Student: The target is a TerB family tellurite resistance protein from Archaea.

Target sequence: MSIDDAPTTFQPPEPSRGLHLYLKTLEVALNDERITLDEAIILSLVSRSLNIPSDPETIEYCLSVARSQRASPFDEDEVESWDSRQQGDLAMYQAALIAALDDDVISTDEMAIIEALQEALGVQRHEHALIEEAIRATATEDEQGRRRVDRLNAFITG

Starting minibinder: QRLAVRAKREGGRPYLELPLISDEREHRRVMDEAEREVRELARKDPEERILDKFALGVIAALR

Backbone model:
């Protein structure tokens, strides 16, 4: 069957740094073919921070690529061009860490995602320590009983 | 083979499992069951809106 004869074809999302980073976190989350509640919260915040489209075709693409556990679908030259720290990277890392520290405890599954982000974004140990300290200094619930992650999610979605 | 999703619990905690299913009838049954389970979770615990939206998006994508 030729390309011209296909009645409906999925087209992969355009390559981007954000998609690359999201796929790395999703791959880690899917290493046991499961997504826990804690992981889903982190993934949702990361995908939103990286402006990953939420359409069904993009979701299916990302899940299929990440579940395959294969090497990156992107060219090495593209990935190398994305490797420098960019504006907003630490803010995204902070969002992910807020989700992971929601009850002041980080699970093994959450830590695996956090470590993947540290590596991909080049987060230094002292940067992590400052961010973690700042998060832990806030109350786990506000006066309305909202958790840290719920307050963050409301702010992002507006 | 096609990706599917199951909503399951471990120690009372919900999670999603993403099996590969070859049989189309089984795939439809699994996806219908997953949607029922996720909507029940949403009804019982409305504070978990992020998980519900994530899971329903995955279900819609994999049908």
């Amino acid at each position: 069957m030729s390309i011209d004869d296909a009645p409906t074809t999925f087209q992969p999302p355009e390559p981007s740094r954000g998609l690359h980073l999201y796929l790395k976190t999703l791959e880690v989350a899917l290493n046991d073919e499961r997504i826990t509640l804690d992981e889903a919260i982190i993934l949702s915040l990361v995908s939103r921070s990286l402006n990953i489209p939420s359409d069904p075709e993009t979701i299916e693409y990302c899940l299929s690529v990440a579940r395959s556990q294969r090497a990156s679908p992107f060219d090495e030259d593209e990935v190398e061009s994305w490797d420098s720290r960019q504006q907003g990277d630490l803010a995204m890392y902070q969002a992910a860490l807020i989700a992971a520290l929601d009850d002041d405890v980080i699970s093994t599954d959450e830590m695996a995602i956090i470590e993947a982000l540290q590596e991909a974004l080049g987060v230094q140990r002292h940067e992590h320590a400052l961010i973690e300290e700042a998060i832990r200094a806030t109350a786990t619930e506000d006066e309305q009983g909202r958790r840290r992650v719920d307050r963050l999610n409301a702010f992002i979605t507006g | 083979q096609r990706l599917a999703v199951r909503a399951k619990r471990e120690g009372g905690r919900p999670y999603l499992e993403l099996p590969l299913i070859s049989d189309e009838r089984e795939h439809r049954r699994v996806m219908d069951e997953a949607e029922r389970e996720v909507r029940e979770l949403a009804r019982k615990d409305p504070e978990e809106r992020i998980l519900d939206k994530f899971a329903l998006g995955v279900i819609a994508a994999l049908r």

Tutor: All structures and binding effects here are predictions from modelled interfaces, not measurements.

Student: With the starting design as the template, what does L18F do?

Tutor: It is expected to leave affinity about the same. The binder's Leu18 sits in a loop against target Ile35 and Leu63, and its backbone hydrogen-bonds to target Glu33 and Arg67. Phenylalanine keeps the nonpolar contacts and adds target Leu30, but loses those hydrogen bonds. Binder Leu3 and Leu20 also slip off target Leu63 and Arg67, respectively. Gains and losses may cancel, and the template keeps leucine.

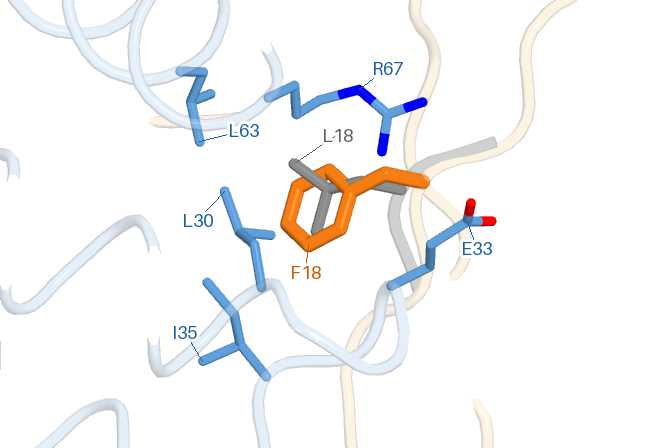
L18F, with the old side chain in gray, the new one in orange, and target Leu30, Glu33, Ile35, Leu63 and Arg67 in blue. These views use one predicted model apiece and draw its polar contacts as dashes; the discussion ignores those that don't recur across predictions.

Student: What about L20S, in the same loop?

Tutor: That is expected to reduce affinity greatly. Binder Leu20 rests against target Arg67, whose long side chain offers nonpolar surface as well as charge. Serine is probably too small and polar to cover it, but this design has no reliable bound arrangement in which to check.

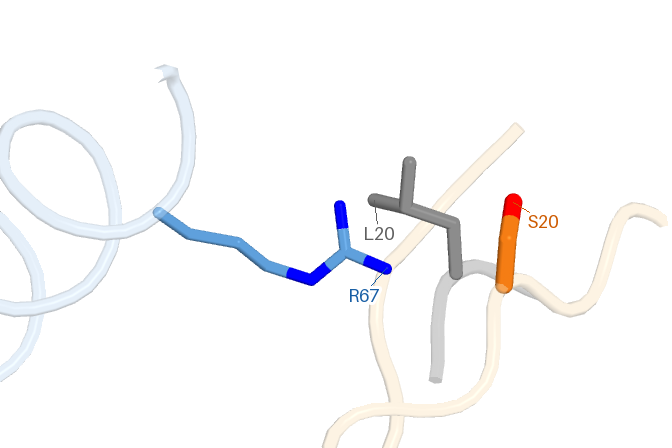
L20S laid onto the template's pose, beside target Arg67.

Student: How does F54L fare?

Tutor: A large drop in affinity is predicted. From the binder's second helix, Phe54 reaches a hydrophobic patch formed by target Ile35, Ala40 and Leu43. With leucine, the binder cannot be placed with any certainty. Since leucine is also hydrophobic, the patch presumably needs the size or flat shape of the ring.

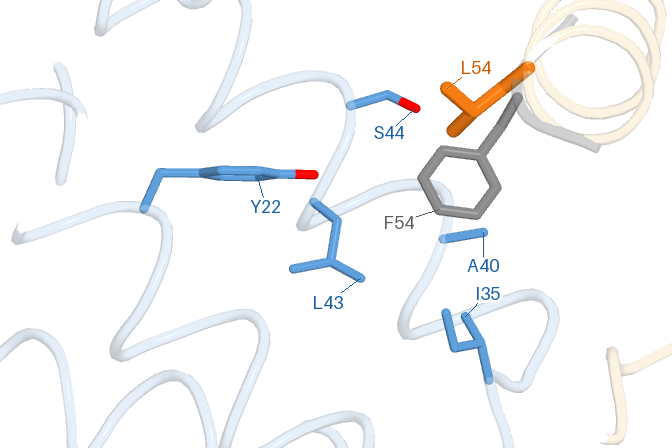
F54L laid onto the template's pose, with target Tyr22, Ile35, Ala40, Leu43 and Ser44.

Student: And G57W, a turn further along that helix?

Tutor: It is expected to reduce affinity. Binder Gly57 only grazes target Ile59, and tryptophan does no more despite its bulk. Elsewhere, binder Pro14 picks up target Leu37, while binder Glu48 loses it and binder Ile50 leaves target Ile41. The large ring may shift the helix without finding a pocket of its own.

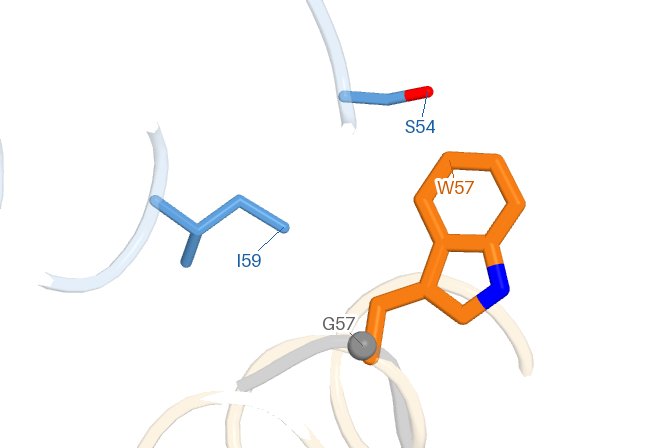
G57W near target Ser54 and Ile59.

Student: What happens with L18Q?

Tutor: Predicted affinity falls. The binder adopts a different pose, in which its Gln18 hydrogen-bonds to target Gln94 and leucine's former contacts are gone. As phenylalanine is tolerated here, the likely problem is that a polar amide suits target Ile35 and Leu63 poorly.

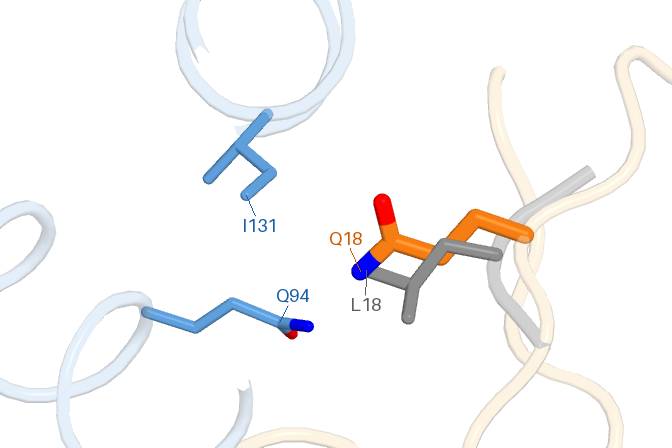
L18Q, with the template laid onto the new pose, near target Gln94 and Ile131.

Student: What does I50E do?

Tutor: This mutation is expected to reduce affinity sharply. Ile50, in the binder's second helix, lies against target Ile41 and Asn153. The glutamate design gives no trustworthy pose, so the reason is an inference: a charged group would be costly to bury against the hydrophobic Ile41.

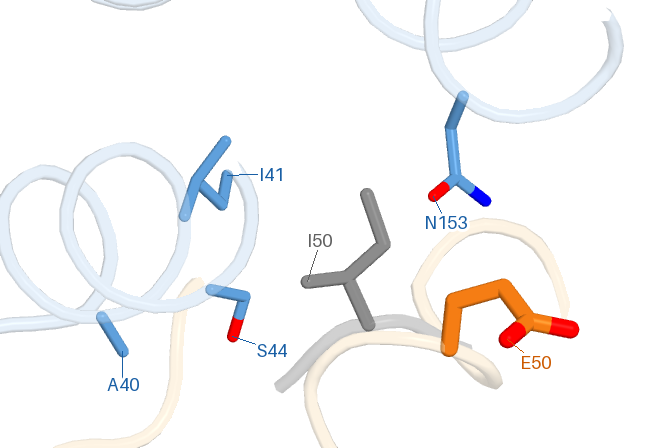
I50E laid onto the template's pose, with target Ala40, Ile41, Ser44 and Asn153.

Student: How about V58L?

Tutor: Affinity is expected to decrease, so the starting design remains the template. Either side chain at this helix position touches target Leu63. With leucine, however, binder Leu3 and Leu18 lose their hold on Leu63, and the Leu18 backbone no longer bonds to target Arg67. The longer side chain seems to crowd neighbours that share the same patch.

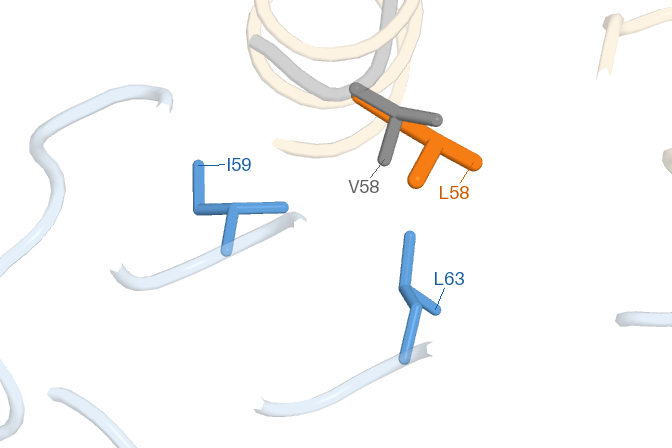
V58L with target Ile59 and Leu63.

Student: What is the effect of K53E?

Tutor: It is expected to enhance affinity, and this design becomes the template. Neither lysine nor glutamate at this position in the second helix makes a lasting contact with the target, and binder Glu48 loses touch with target Leu37. The contacts therefore don't explain the gain. Reversing the charge might help the binder's own fold or its longer-range electrostatics.

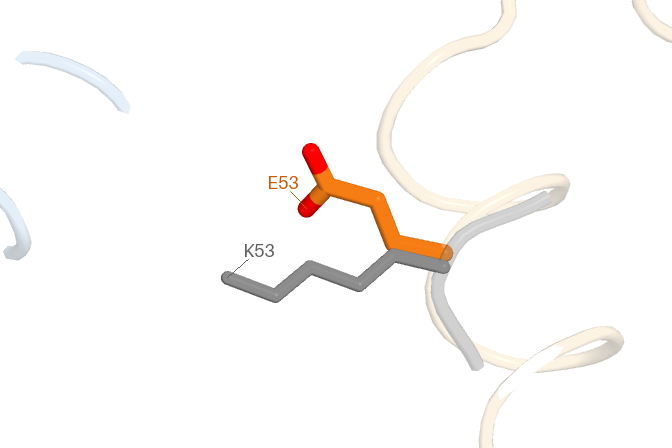
K53E, with no target residue close enough to be drawn.

Student: With Glu53 in place, what does I50E do?

Tutor: Again a large loss of affinity is predicted. In this template, binder Ile50 nestles among target Ile41, Val149 and Asn153. Glutamate instead forms a salt bridge with target Arg48 and a hydrogen bond to Asn153, while binder Leu18 parts from target Leu63. The new polar bonds apparently cannot repay the lost hydrophobic packing.

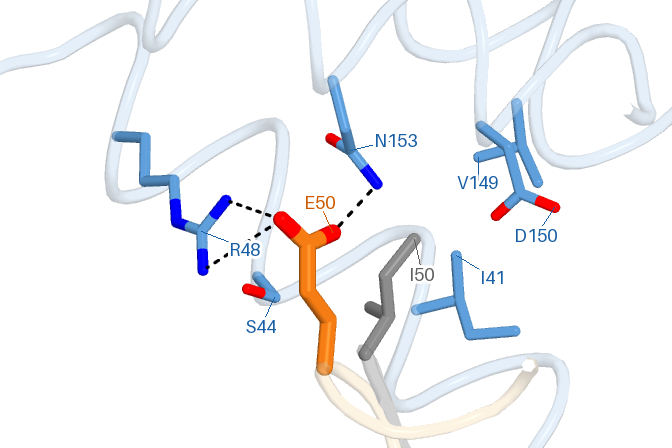
I50E with target Ile41, Ser44, Arg48, Val149, Asp150 and Asn153.

Student: And L51F, next door?

Tutor: That is expected to enhance affinity greatly. Binder Leu51 touches only target Leu37, whereas phenylalanine spans Leu37 and Ala40. Binder Pro14 and Glu48 also close in on Leu37, and the backbone of binder Glu47 gains a hydrogen bond to target Arg147. The broad ring plausibly fills this nonpolar surface better and settles the surrounding residues. The template now carries K53E/L51F.

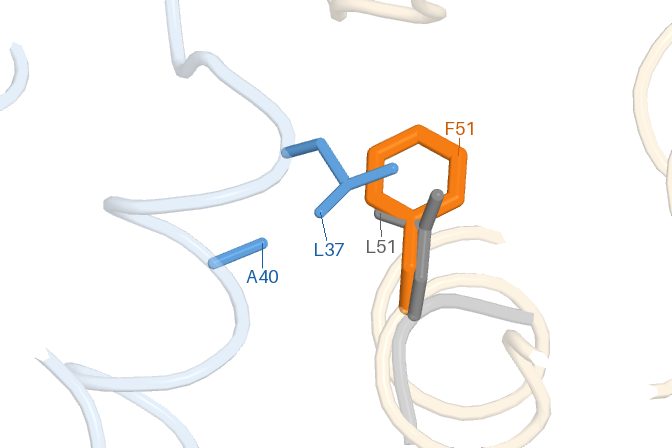
L51F with target Leu37 and Ala40.

Student: What if that position then changes by F51I?

Tutor: Predicted affinity drops steeply. Isoleucine still meets target Leu37 but trades Ala40 for Ile41. Binder Pro14 loses its backbone hydrogen bond with Leu37, and binder Glu48 loses contact with it too. Neither leucine nor isoleucine reaches Ala40, which suggests that the ring's reach and shape matter beyond hydrophobicity alone. Phe51 stays.

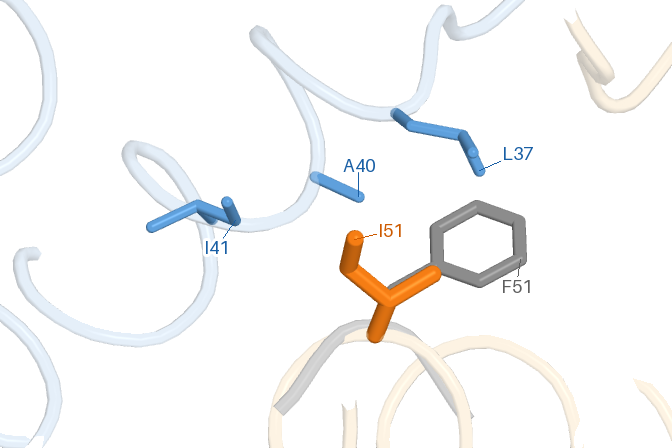
F51I with target Leu37, Ala40 and Ile41.

Student: What about R2L?

Tutor: No real change in affinity is expected. The position lies in a loop at the binder's N-terminus, where neither arginine nor leucine engages the target consistently. The mutation is not carried forward.

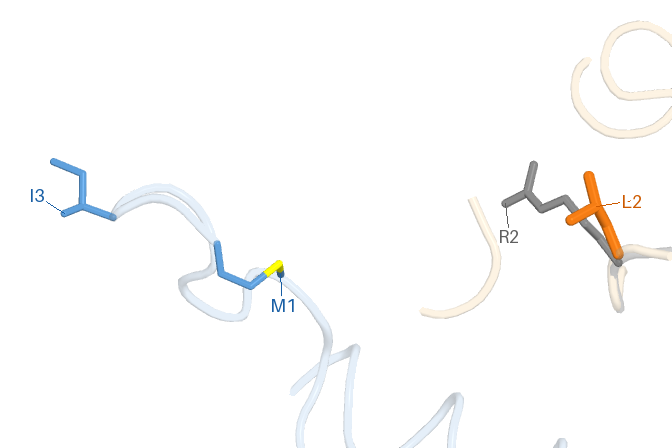
R2L with target Met1 and Ile3.

Student: How does I50T compare with the template?

Tutor: It is expected to reduce affinity. Threonine is branched like isoleucine and keeps the contact with target Ile41, but it is shorter and more polar, and it loses target Val149 and Asn153. Together with the glutamate designs, this suggests that the site needs a nonpolar side chain long enough to bridge those residues.

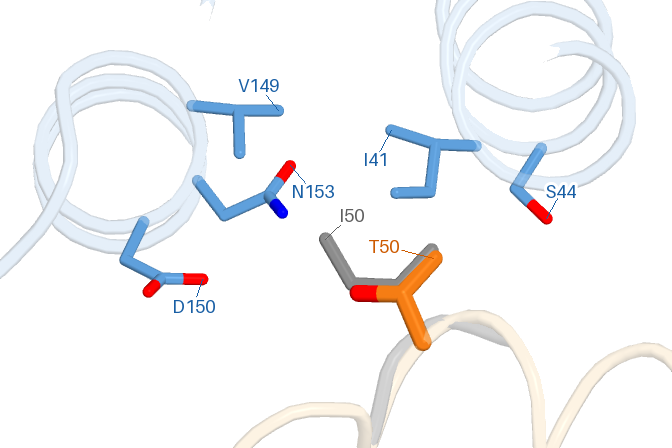
I50T with target Ile41, Ser44, Val149, Asp150 and Asn153.

Student: And E17L?

Tutor: Predicted affinity holds roughly steady. Glu17, on the binder's second strand, only brushes target Glu33 and Arg34, and leucine does likewise. With so little contact, the side chain's charge seems to matter little. The template keeps glutamate.

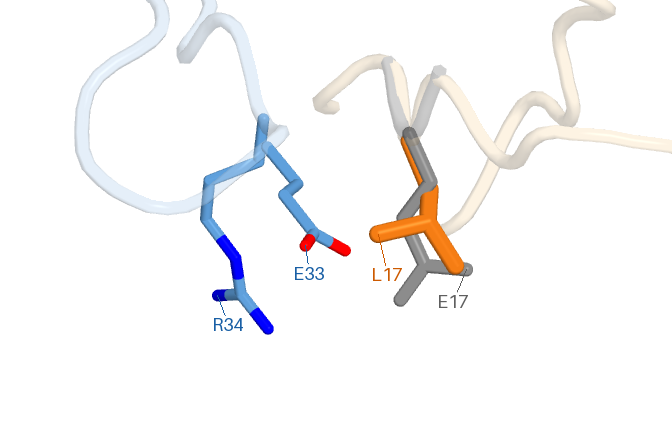
E17L beside target Glu33 and Arg34.

Student: What does Y15W do on that strand?

Tutor: Affinity is expected to be essentially unchanged. Binder Tyr15 lies against target Arg34, and tryptophan takes over the same role. Either ring can cover an arginine side chain, and the larger one finds no additional partner, so tyrosine stays.

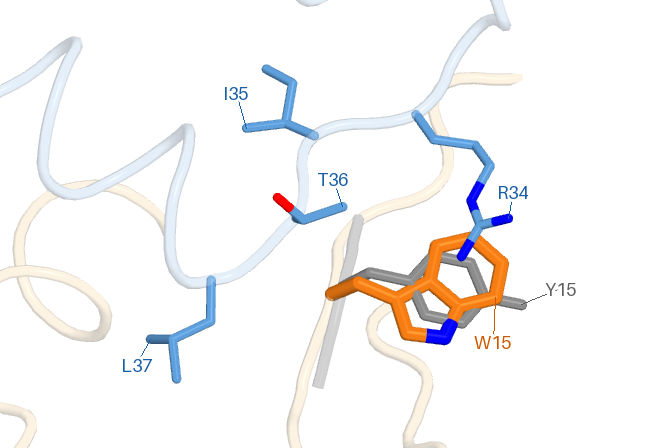
Y15W with target Arg34, Ile35, Thr36 and Leu37.

Student: How about A61S?

Tutor: The predicted effect on affinity is neutral, and the template is retained. Ala61, near the end of the binder's second helix, sits against target Pro56 and Ile59. Serine preserves those contacts, probably because it is nearly as small.

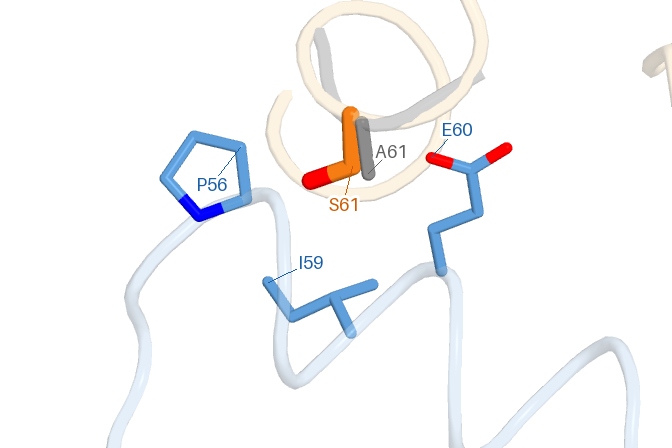
A61S with target Pro56, Ile59 and Glu60.

Student: Which design ranks best overall?

Tutor: The K53E/L51F design, which is expected to have much higher affinity than the start and has a confidently predicted interface.

Its sequence: QRLAVRAKREGGRPYLELPLISDEREHRRVMDEAEREVRELARKDPEERIFDEFALGVIAALR

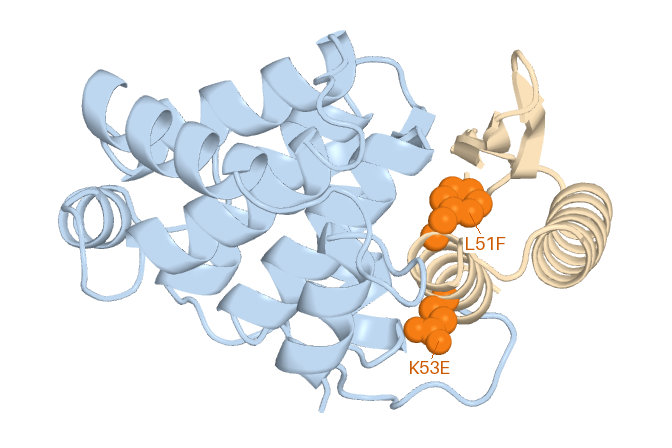
The whole K53E/L51F complex, with the target in pale blue, the binder in pale orange and the mutated side chains as orange spheres.

Student: So what does this target want from a binder?

Tutor: The predictions favor a closely fitted hydrophobic face on the binder's second helix. That means isoleucine at 50 for target Ile41, Val149 and Asn153, phenylalanine at 51 for target Leu37 and Ala40, and phenylalanine at 54 for target Ile35, Ala40 and Leu43. Further along, they favor compact residues: glycine at 57, valine at 58, and alanine or serine at 61. Glutamate is preferred to lysine at 53, though it makes no steady contact.

Beside the helix, the best model pairs the backbones of binder Pro14, Leu16 and Leu18 with target Leu37, Ile35 and Glu33. Binder Glu10 and Arg13 form salt bridges with target Arg34 and Asp38, although no mutation tests them. In the adjoining loop, the predictions favor a hydrophobic side chain at 18 and leucine at 20, against target Arg67.

They argue against polar side chains at binder positions 18, 20 and 50, even where new hydrogen bonds appear, against smaller aliphatic replacements for the rings at 51 and 54, and against extra bulk at 57 and 58.